# Antibody Fv design against an HxlR-family regulator

The target was an HxlR-family DNA-binding transcriptional regulator from Actinomycetes.

Target sequence: MGATDHLLCPAAKAMELFDERWTLLVVRELVLGSKRFNELRRQLPEVSPSVLSKRLHRLAITGIVRKSMVDGDVHYVLTEAGRDLRPVVEALGAWGARWLESTDDASARS

Starting Fv, numbered sequentially along each chain: VH: EVQLQQSGAELVRPGALVKLSCKASGFTSTRYRIHWVKQRPEQGLELIGWIGIDSGRTIYDPKFQDKASITADTSSNTAYLQLSSLTSEDTAVYYCARGVGYSAKYWGQGTTLTVSS VL: DIKMTQSPSSMSASLGESVTITCKASRDIFLPVSWYQQKPWKSPKTLIYYSYLLFDGVPSRFSGSGSGQDYSLTISSLESDDTATYYCLQSRSSPGTFGSGTKLELK

Structure prediction before any mutation:
Amino acid sequence: MGATDHLLCPAAKAMELFDERWTLLVVRELVLGSKRFNELRRQLPEVSPSVLSKRLHRLAITGIVRKSMVDGDVHYVLTEAGRDLRPVVEALGAWGARWLESTDDASARS
Amino acid sequence: EVQLQQSGAELVRPGALVKLSCKASGFTSTRYRIHWVKQRPEQGLELIGWIGIDSGRTIYDPKFQDKASITADTSSNTAYLQLSSLTSEDTAVYYCARGVGYSAKYWGQGTTLTVSS
Amino acid sequence: DIKMTQSPSSMSASLGESVTITCKASRDIFLPVSWYQQKPWKSPKTLIYYSYLLFDGVPSRFSGSGSGQDYSLTISSLESDDTATYYCLQSRSSPGTFGSGTKLELK
């Protein structure tokens, strides 16, 4: 099986979307409901505004997130495809809670 | 058989300083956190803060920022809680706990601190 | 800074009943809630972490659930050994915040 055959599998394609830092954590915040940009910044204080904007843009052009206008303000909301990521984010968190949390000291941060 | 062994009961005067200890054994790694928890008589649990054993990194609840100092000795797998300027409000049982995912999964037996004139 | 509002503060129930204890977070969190059992003069004992994961050795009649701001602990088929005080803990914001506790007594 060649390298291109490996890259065509659904999991490999999904990883292309989530290969960037913070992308799934942005999705996690939106699982709780639509949010304005500044609300997302408050929940993700370690993410710079420019990085957050890039992650939201990437999620929008891939059809995971869309903008919605509410009372004159832009809100970010998950699409149907985005909402289907909830069990994926939950499973990742559960696995991390069981196996990785003891490694959350200085070595886990850049 | 994870075990957290805490130091013995303390009876101290107001204004004094005390240092409580929590020795961990049965772990295969030094990459863990020790949490310190306060429980006043007939009261609920309050989280003071935690320390990463290997890194020495500490996080405190703001209520304890000026009261408590958490340290660790990685070579002995021992965490310490130092309390300063003691008052009767510091009379409590103090627990250490090892957390996973910021949750405390393994608990020490507790150390009773009595602040009395 | 996240507050956990735990309810009820106390309750009585009969052997074999199911009871539910709740904690409400002051803002949305994502599943980093744990539950503890404490008997008089004893250290707390961990029951549940990550809102629904059962800690090793805990009977399956204990279960946790919730999302967003609302989290619960359910004890099915109550036994006499379940007389204790129960606490929730949120771990989304460090270092974490306990609920005020729920004292459970058997009738």

All structures and effects on binding reported here were computed, not measured.

Trial 1. The swap was F to L at light-chain position 30, in CDR-L1, where the ring had rested against target R28, V31, V89 and E90. Following it, the binder was predicted to bind more strongly, and this design became the parent. Leucine gave up V89 but reached L32 and R86. The binder also repositioned: heavy-chain R98 and K105 formed salt bridges with target D105, while light-chain R92 lost its bonds to target E29 and Q43. The smaller side chain may have allowed a better overall seating.

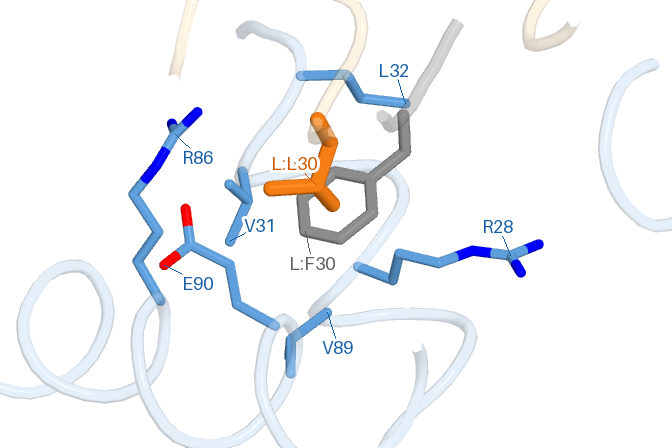
Light-chain F to L at position 30 (old side chain gray, new orange), with target R28, V31, L32, R86, V89 and E90 in blue. Each close-up shows one of several predicted models, with close polar atoms joined by dashes; only those that persist from model to model count as bonds in the text.

Trial 2. Light-chain position 50, in CDR-L2, went from Y to L. The tyrosine had lain across target G93, A94 and A97. Against the parent, predicted binding was far weaker, and the swap was dropped. No reliable placement emerged, so there were no new contacts to interpret. Branched leucine may have fitted poorly against this flat stretch of helix.

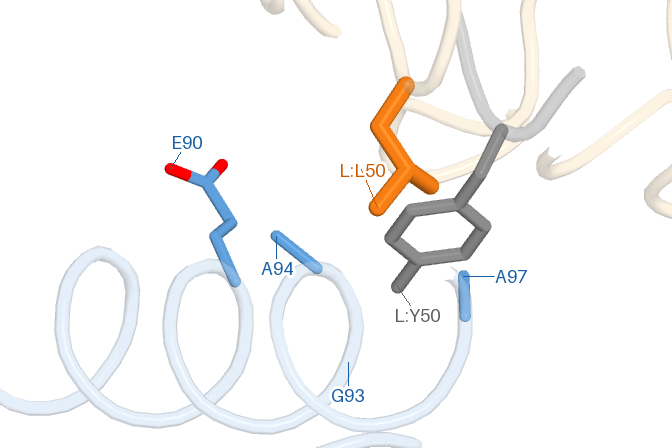
Light-chain Y to L at position 50, with target E90, G93, A94 and A97.

Trial 3. R to E at light-chain position 92, in CDR-L3, replaced a positive charge lying near target R28. The swap improved predicted binding and was carried forward. Glutamate formed a salt bridge with R28 and leaned on target L32, while the backbone of light-chain I29 gained a hydrogen bond to target R86. Turning repulsion into attraction was the likely benefit.

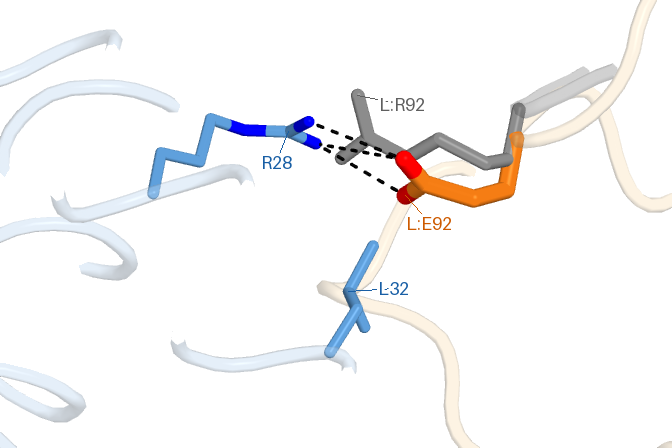
Light-chain R to E at position 92, with target R28 and L32.

Trial 4. The swap was S to G at light-chain position 94, a CDR-L3 site without lasting target contact. Afterward, the binder was predicted to bind more weakly, so the parent stayed. Glycine made no contact either. Light-chain Y50 gained hydrogen bonds to the target backbone at E90 and A94, while light-chain L31 lost target E90. These indirect changes did not clearly explain the decline.

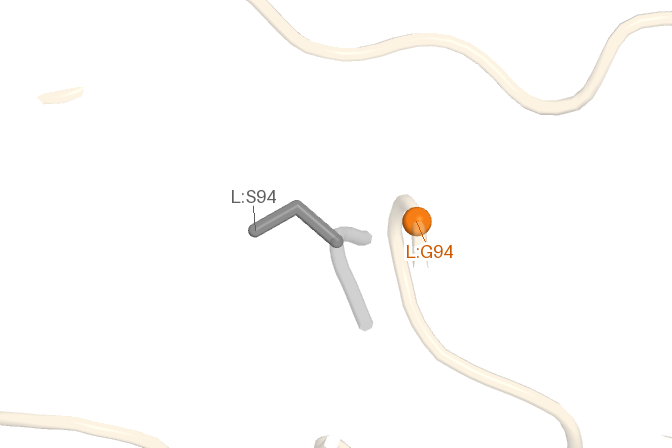
Light-chain S to G at position 94, with no target residue close enough to draw.

Trial 5. The heavy chain received S to T at position 29 (CDR-H1) and S to M at position 103 (CDR-H3). The serines had only grazed target D104 and E101, respectively. Relative to the parent, predicted binding was about equivalent, and neither swap was kept. Neither new residue engaged the target, and light-chain L30 lost contact with target E90. Both sites appeared peripheral.

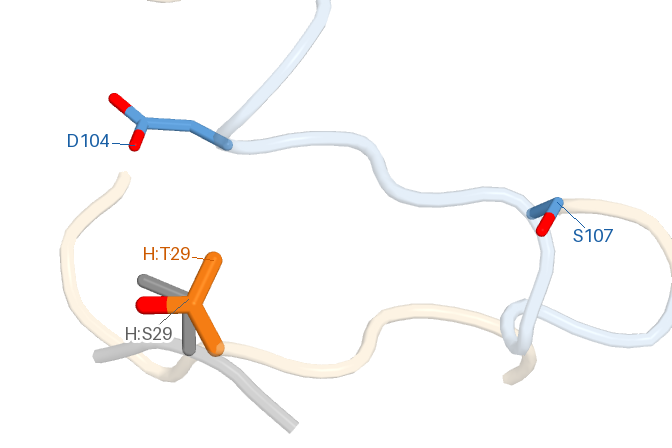
Heavy-chain S to T at position 29, with target D104 and S107.

Trial 6. Y to R at light-chain position 52, in CDR-L2, replaced a ring that had brushed target A94. The swap impaired predicted binding and was discarded. Arginine found no steady partner, and light-chain L31 lost target E90. An unpaired charge at the interface edge may have been unfavorable, though the contacts gave little evidence.

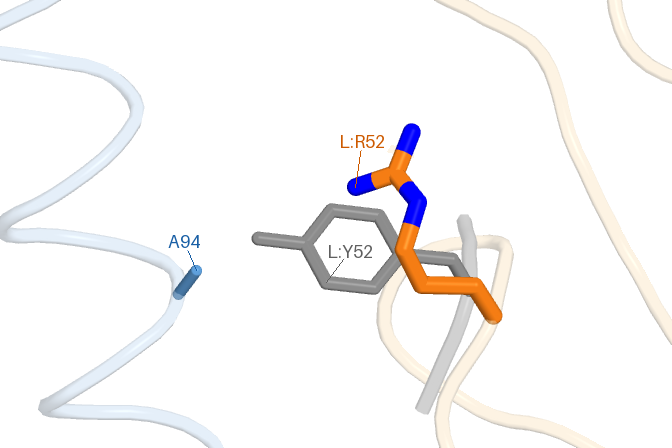
Light-chain Y to R at position 52, with target A94.

Trial 7. This trial combined Y to G at heavy-chain position 102 (CDR-H3) with S to W at light-chain position 93 (CDR-L3). The tyrosine had skimmed target E101, and the serine had no steady contact. With both swaps, the binder was predicted to bind more strongly, and both entered the parent. Glycine stayed clear of the target, while tryptophan settled against target L32. Covering that hydrophobic side chain was a plausible gain, but neither swap was tested alone.

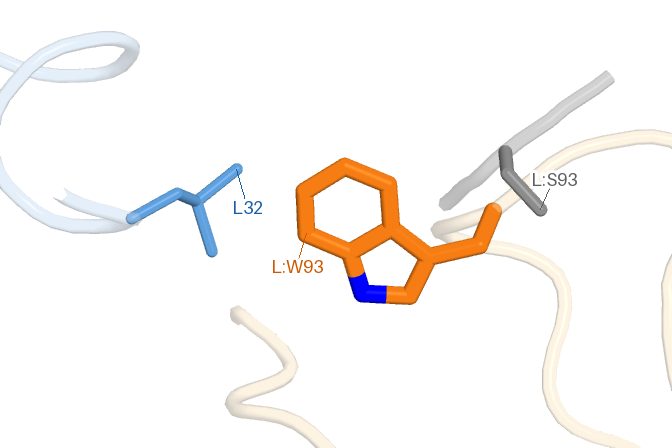
Light-chain S to W at position 93, with target L32.

Trial 8. Light-chain position 92 went from E back to R. The glutamate had paired with target R28 and touched L32. Compared with the parent, predicted binding was weaker, so glutamate stayed. Arginine kept the L32 contact but put like charges together again, and light-chain I29 lost its backbone hydrogen bond to target R86. This supported charge as the deciding property here.

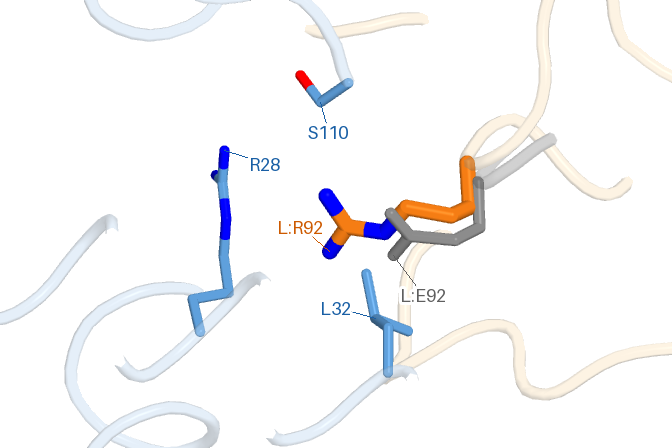
Light-chain E to R at position 92, with target R28, L32 and S110.

Trial 9. S to G at light-chain position 94 was repeated on the current parent, where the serine still lacked a steady partner. The swap left predicted binding about unchanged and was not kept. Glycine again made no contact. The penalty in trial 4 may therefore have depended on the surrounding residues, which now included light-chain W93.

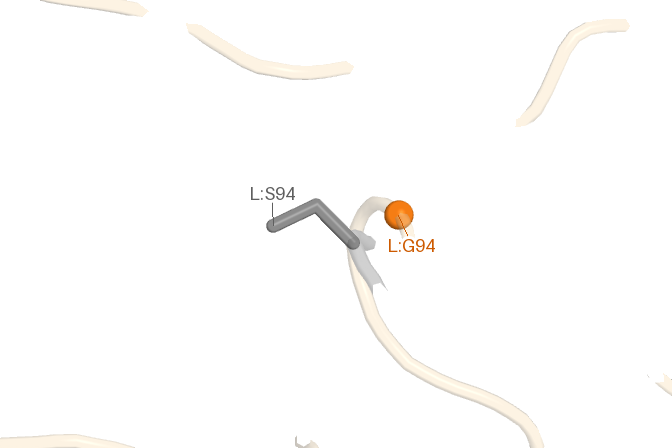
Light-chain S to G at position 94, with no target residue within drawing range.

Trial 10. The swap was G to V at heavy-chain position 99, a CDR-H3 residue with no consistent target contact. Following it, the binder was predicted to bind about as strongly as before, and the parent stood. Valine did not engage the target either, so the added bulk seemed tolerated but unused.

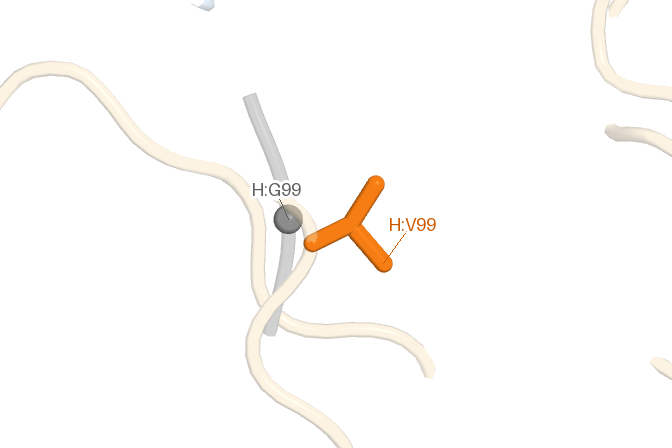
Heavy-chain G to V at position 99, with no target residue near enough to show.

Trial 11. The light chain received L to V at position 30 and L to E at position 53 (CDR-L2). L30 had sat against target R28, V31, L32, R86 and E90, and L53 against target A97 and R98. Versus the parent, predicted binding was far weaker, and both swaps were dropped. The complex could not be modelled with confidence. Valine may have been too short, or glutamate too polar beside A97, but their effects could not be separated.

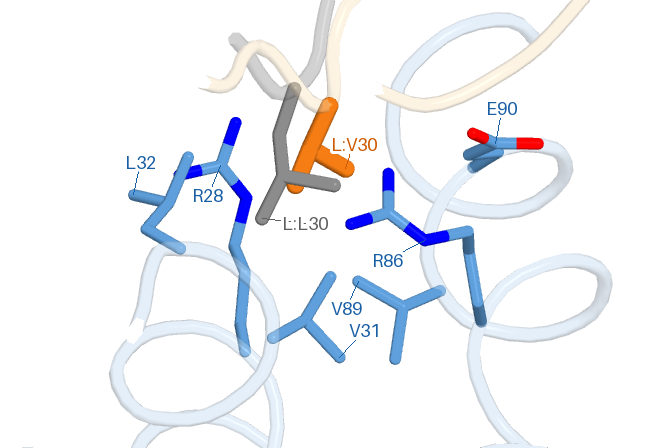
Light-chain L to V at position 30, with target R28, V31, L32, R86, V89 and E90.

Trial 12. L to F at light-chain position 30 was paired with E to R at light-chain position 92. The leucine had occupied the patch around target V31, and the glutamate had contacted target R28 and L32. Together the swaps impaired predicted binding, and neither was kept. The binder moved, with phenylalanine trading target R86 for V89 and light-chain D28 and I29 losing their bonds to R86. Arginine bonded to target E29 and the Q43 backbone but remained near R28. Since it had been unfavorable alone, the share due to phenylalanine was unclear.

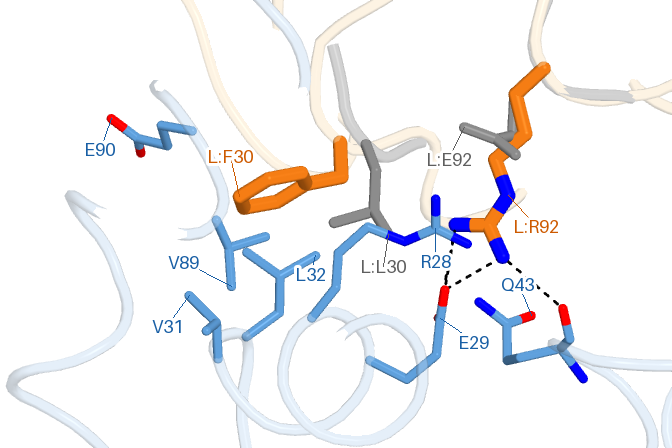
Light-chain L to F at position 30 and E to R at position 92, with the old binder laid onto the new pose beside target R28, E29, V31, L32, Q43, V89 and E90.

Trial 13. Heavy-chain position 27, in CDR-H1, went from F to L. The ring had made only glancing contact with target D105. After the swap, the binder was predicted to bind about as strongly as before, and the parent was retained. Leucine had no steady contact, suggesting that the ring had contributed little.

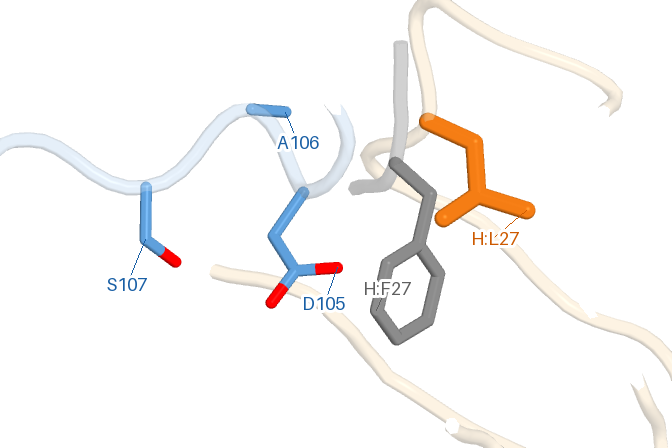
Heavy-chain F to L at position 27, with target D105, A106 and S107.

Trial 14. The swap was L to R at light-chain position 30, where leucine had nestled among target R28, V31, L32, R86 and E90. Against the parent, predicted binding was far weaker, so leucine stayed. Arginine still touched R28, V31 and L32, and added a salt bridge to target E29 and a hydrogen bond to the R28 backbone. However, its charge lay near that of R28, and light-chain E92 lost its salt bridge there. Those costs probably outweighed the new bonds.

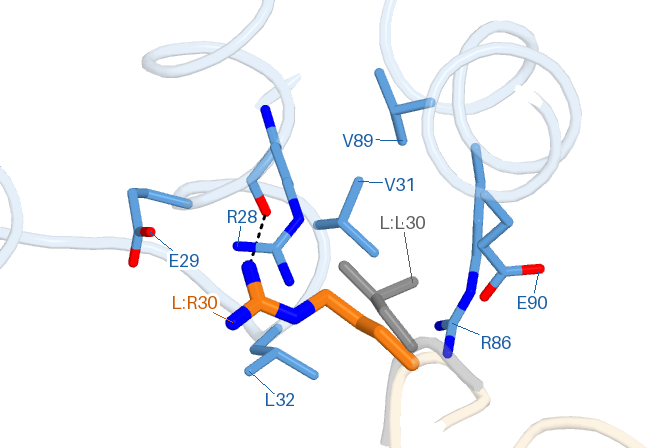
Light-chain L to R at position 30, with target R28, E29, V31, L32, R86, V89 and E90.

Trial 15. The light chain received Y to G at position 50 and Y to M at position 52. Y50 had covered target G93, A94 and A97, and Y52 had rested on A94. The pair hardly moved predicted binding and was not adopted. Glycine only grazed A97, and methionine had no steady contact. The binder resettled with light-chain S51 against A94, losing contacts from light-chain L31 and Y49 and heavy-chain K105. The ring at position 50 was thus dispensable in this combination, perhaps because glycine allowed a rearrangement that leucine had not.

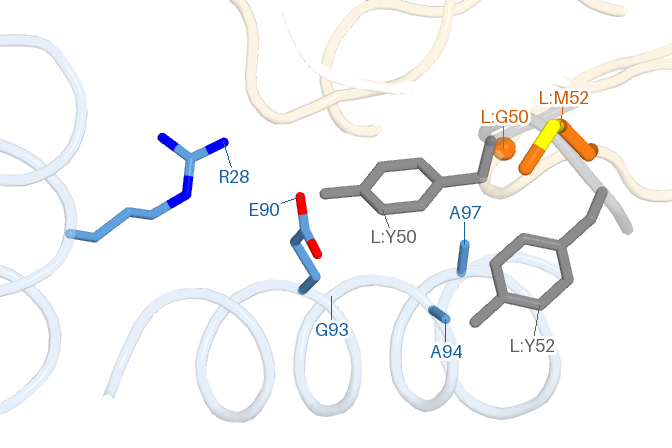
Light-chain Y to G at position 50 and Y to M at position 52, with target R28, E90, G93, A94 and A97.

Trial 16. Light-chain position 32, in CDR-L1, went from P to E. The proline had just reached target R28. Following the swap, the binder was predicted to bind more strongly, and it became the new parent. Glutamate formed a salt bridge with R28, joining light-chain E92. Further charge pairing at that arginine was the likely reason.

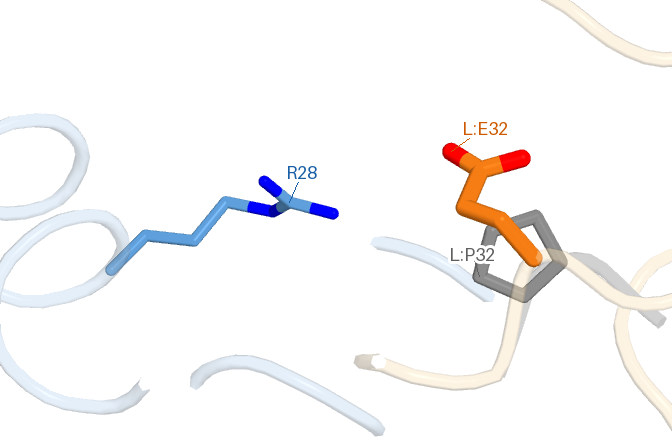
Light-chain P to E at position 32, with target R28.

Trial 17. The light chain received I to M at position 29 (CDR-L1) and E to R at position 92. The isoleucine backbone had hydrogen-bonded to target R86, and the glutamate had contacted target R28 and L32. Relative to the parent, predicted binding was weaker, and both swaps were dropped. Methionine made no steady contact, and light-chain L30 lost target V31. Arginine kept L32 and paired with target E29, but again sat near R28. Arginine alone had also cost the R86 bond in trial 8, so methionine could not be singled out.

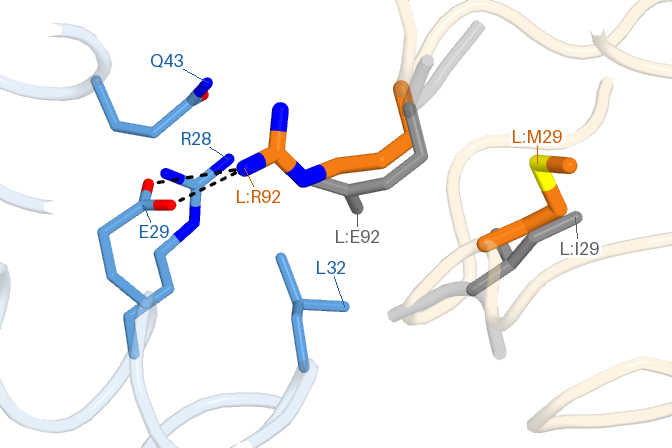
Light-chain E to R at position 92 and I to M at position 29, with target R28, E29, L32 and Q43.

The best design came from trial 16. It carried light-chain L30, E32, E92 and W93 and heavy-chain G102. Its predicted binding was far stronger than that of the starting Fv, with moderate confidence in the modelled interface.

Final sequence: VH: EVQLQQSGAELVRPGALVKLSCKASGFTSTRYRIHWVKQRPEQGLELIGWIGIDSGRTIYDPKFQDKASITADTSSNTAYLQLSSLTSEDTAVYYCARGVGGSAKYWGQGTTLTVSS VL: DIKMTQSPSSMSASLGESVTITCKASRDILLEVSWYQQKPWKSPKTLIYYSYLLFDGVPSRFSGSGSGQDYSLTISSLESDDTATYYCLQSEWSPGTFGSGTKLELK

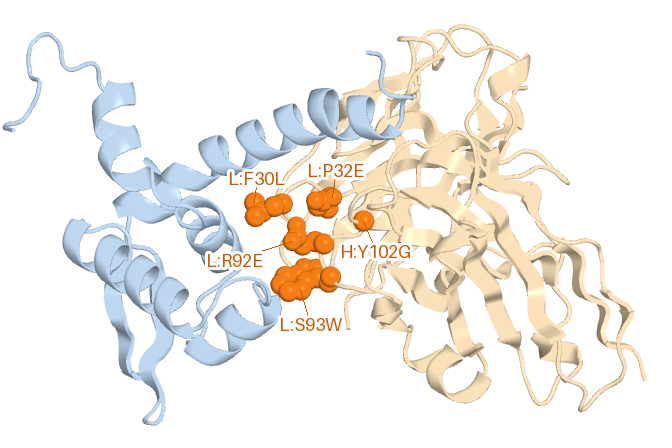
The final complex, with the target pale blue, the binder pale orange and side chains that differ from the start as orange spheres.

The predictions favored a binder whose light chain met target R28 with acidic side chains and covered the neighboring V31 and L32 with hydrophobic ones. That meant glutamate at light-chain positions 32 and 92, leucine at 30 and, less certainly, tryptophan at 93. Light-chain D28 and the I29 backbone held target R86, while light-chain Y49, Y50 and L53 covered the helix face around target G93, A94 and A97. The heavy chain supplied positive charge where the target was acidic, with R98 and K105 pairing with target D105, and K105 also with target E101.

The predictions most clearly disfavored arginine at light-chain positions 30 and 92, near target R28, even when it gained a salt bridge to target E29. They also argued against leucine at light-chain position 50, arginine at 52, and valine at 30 combined with glutamate at 53.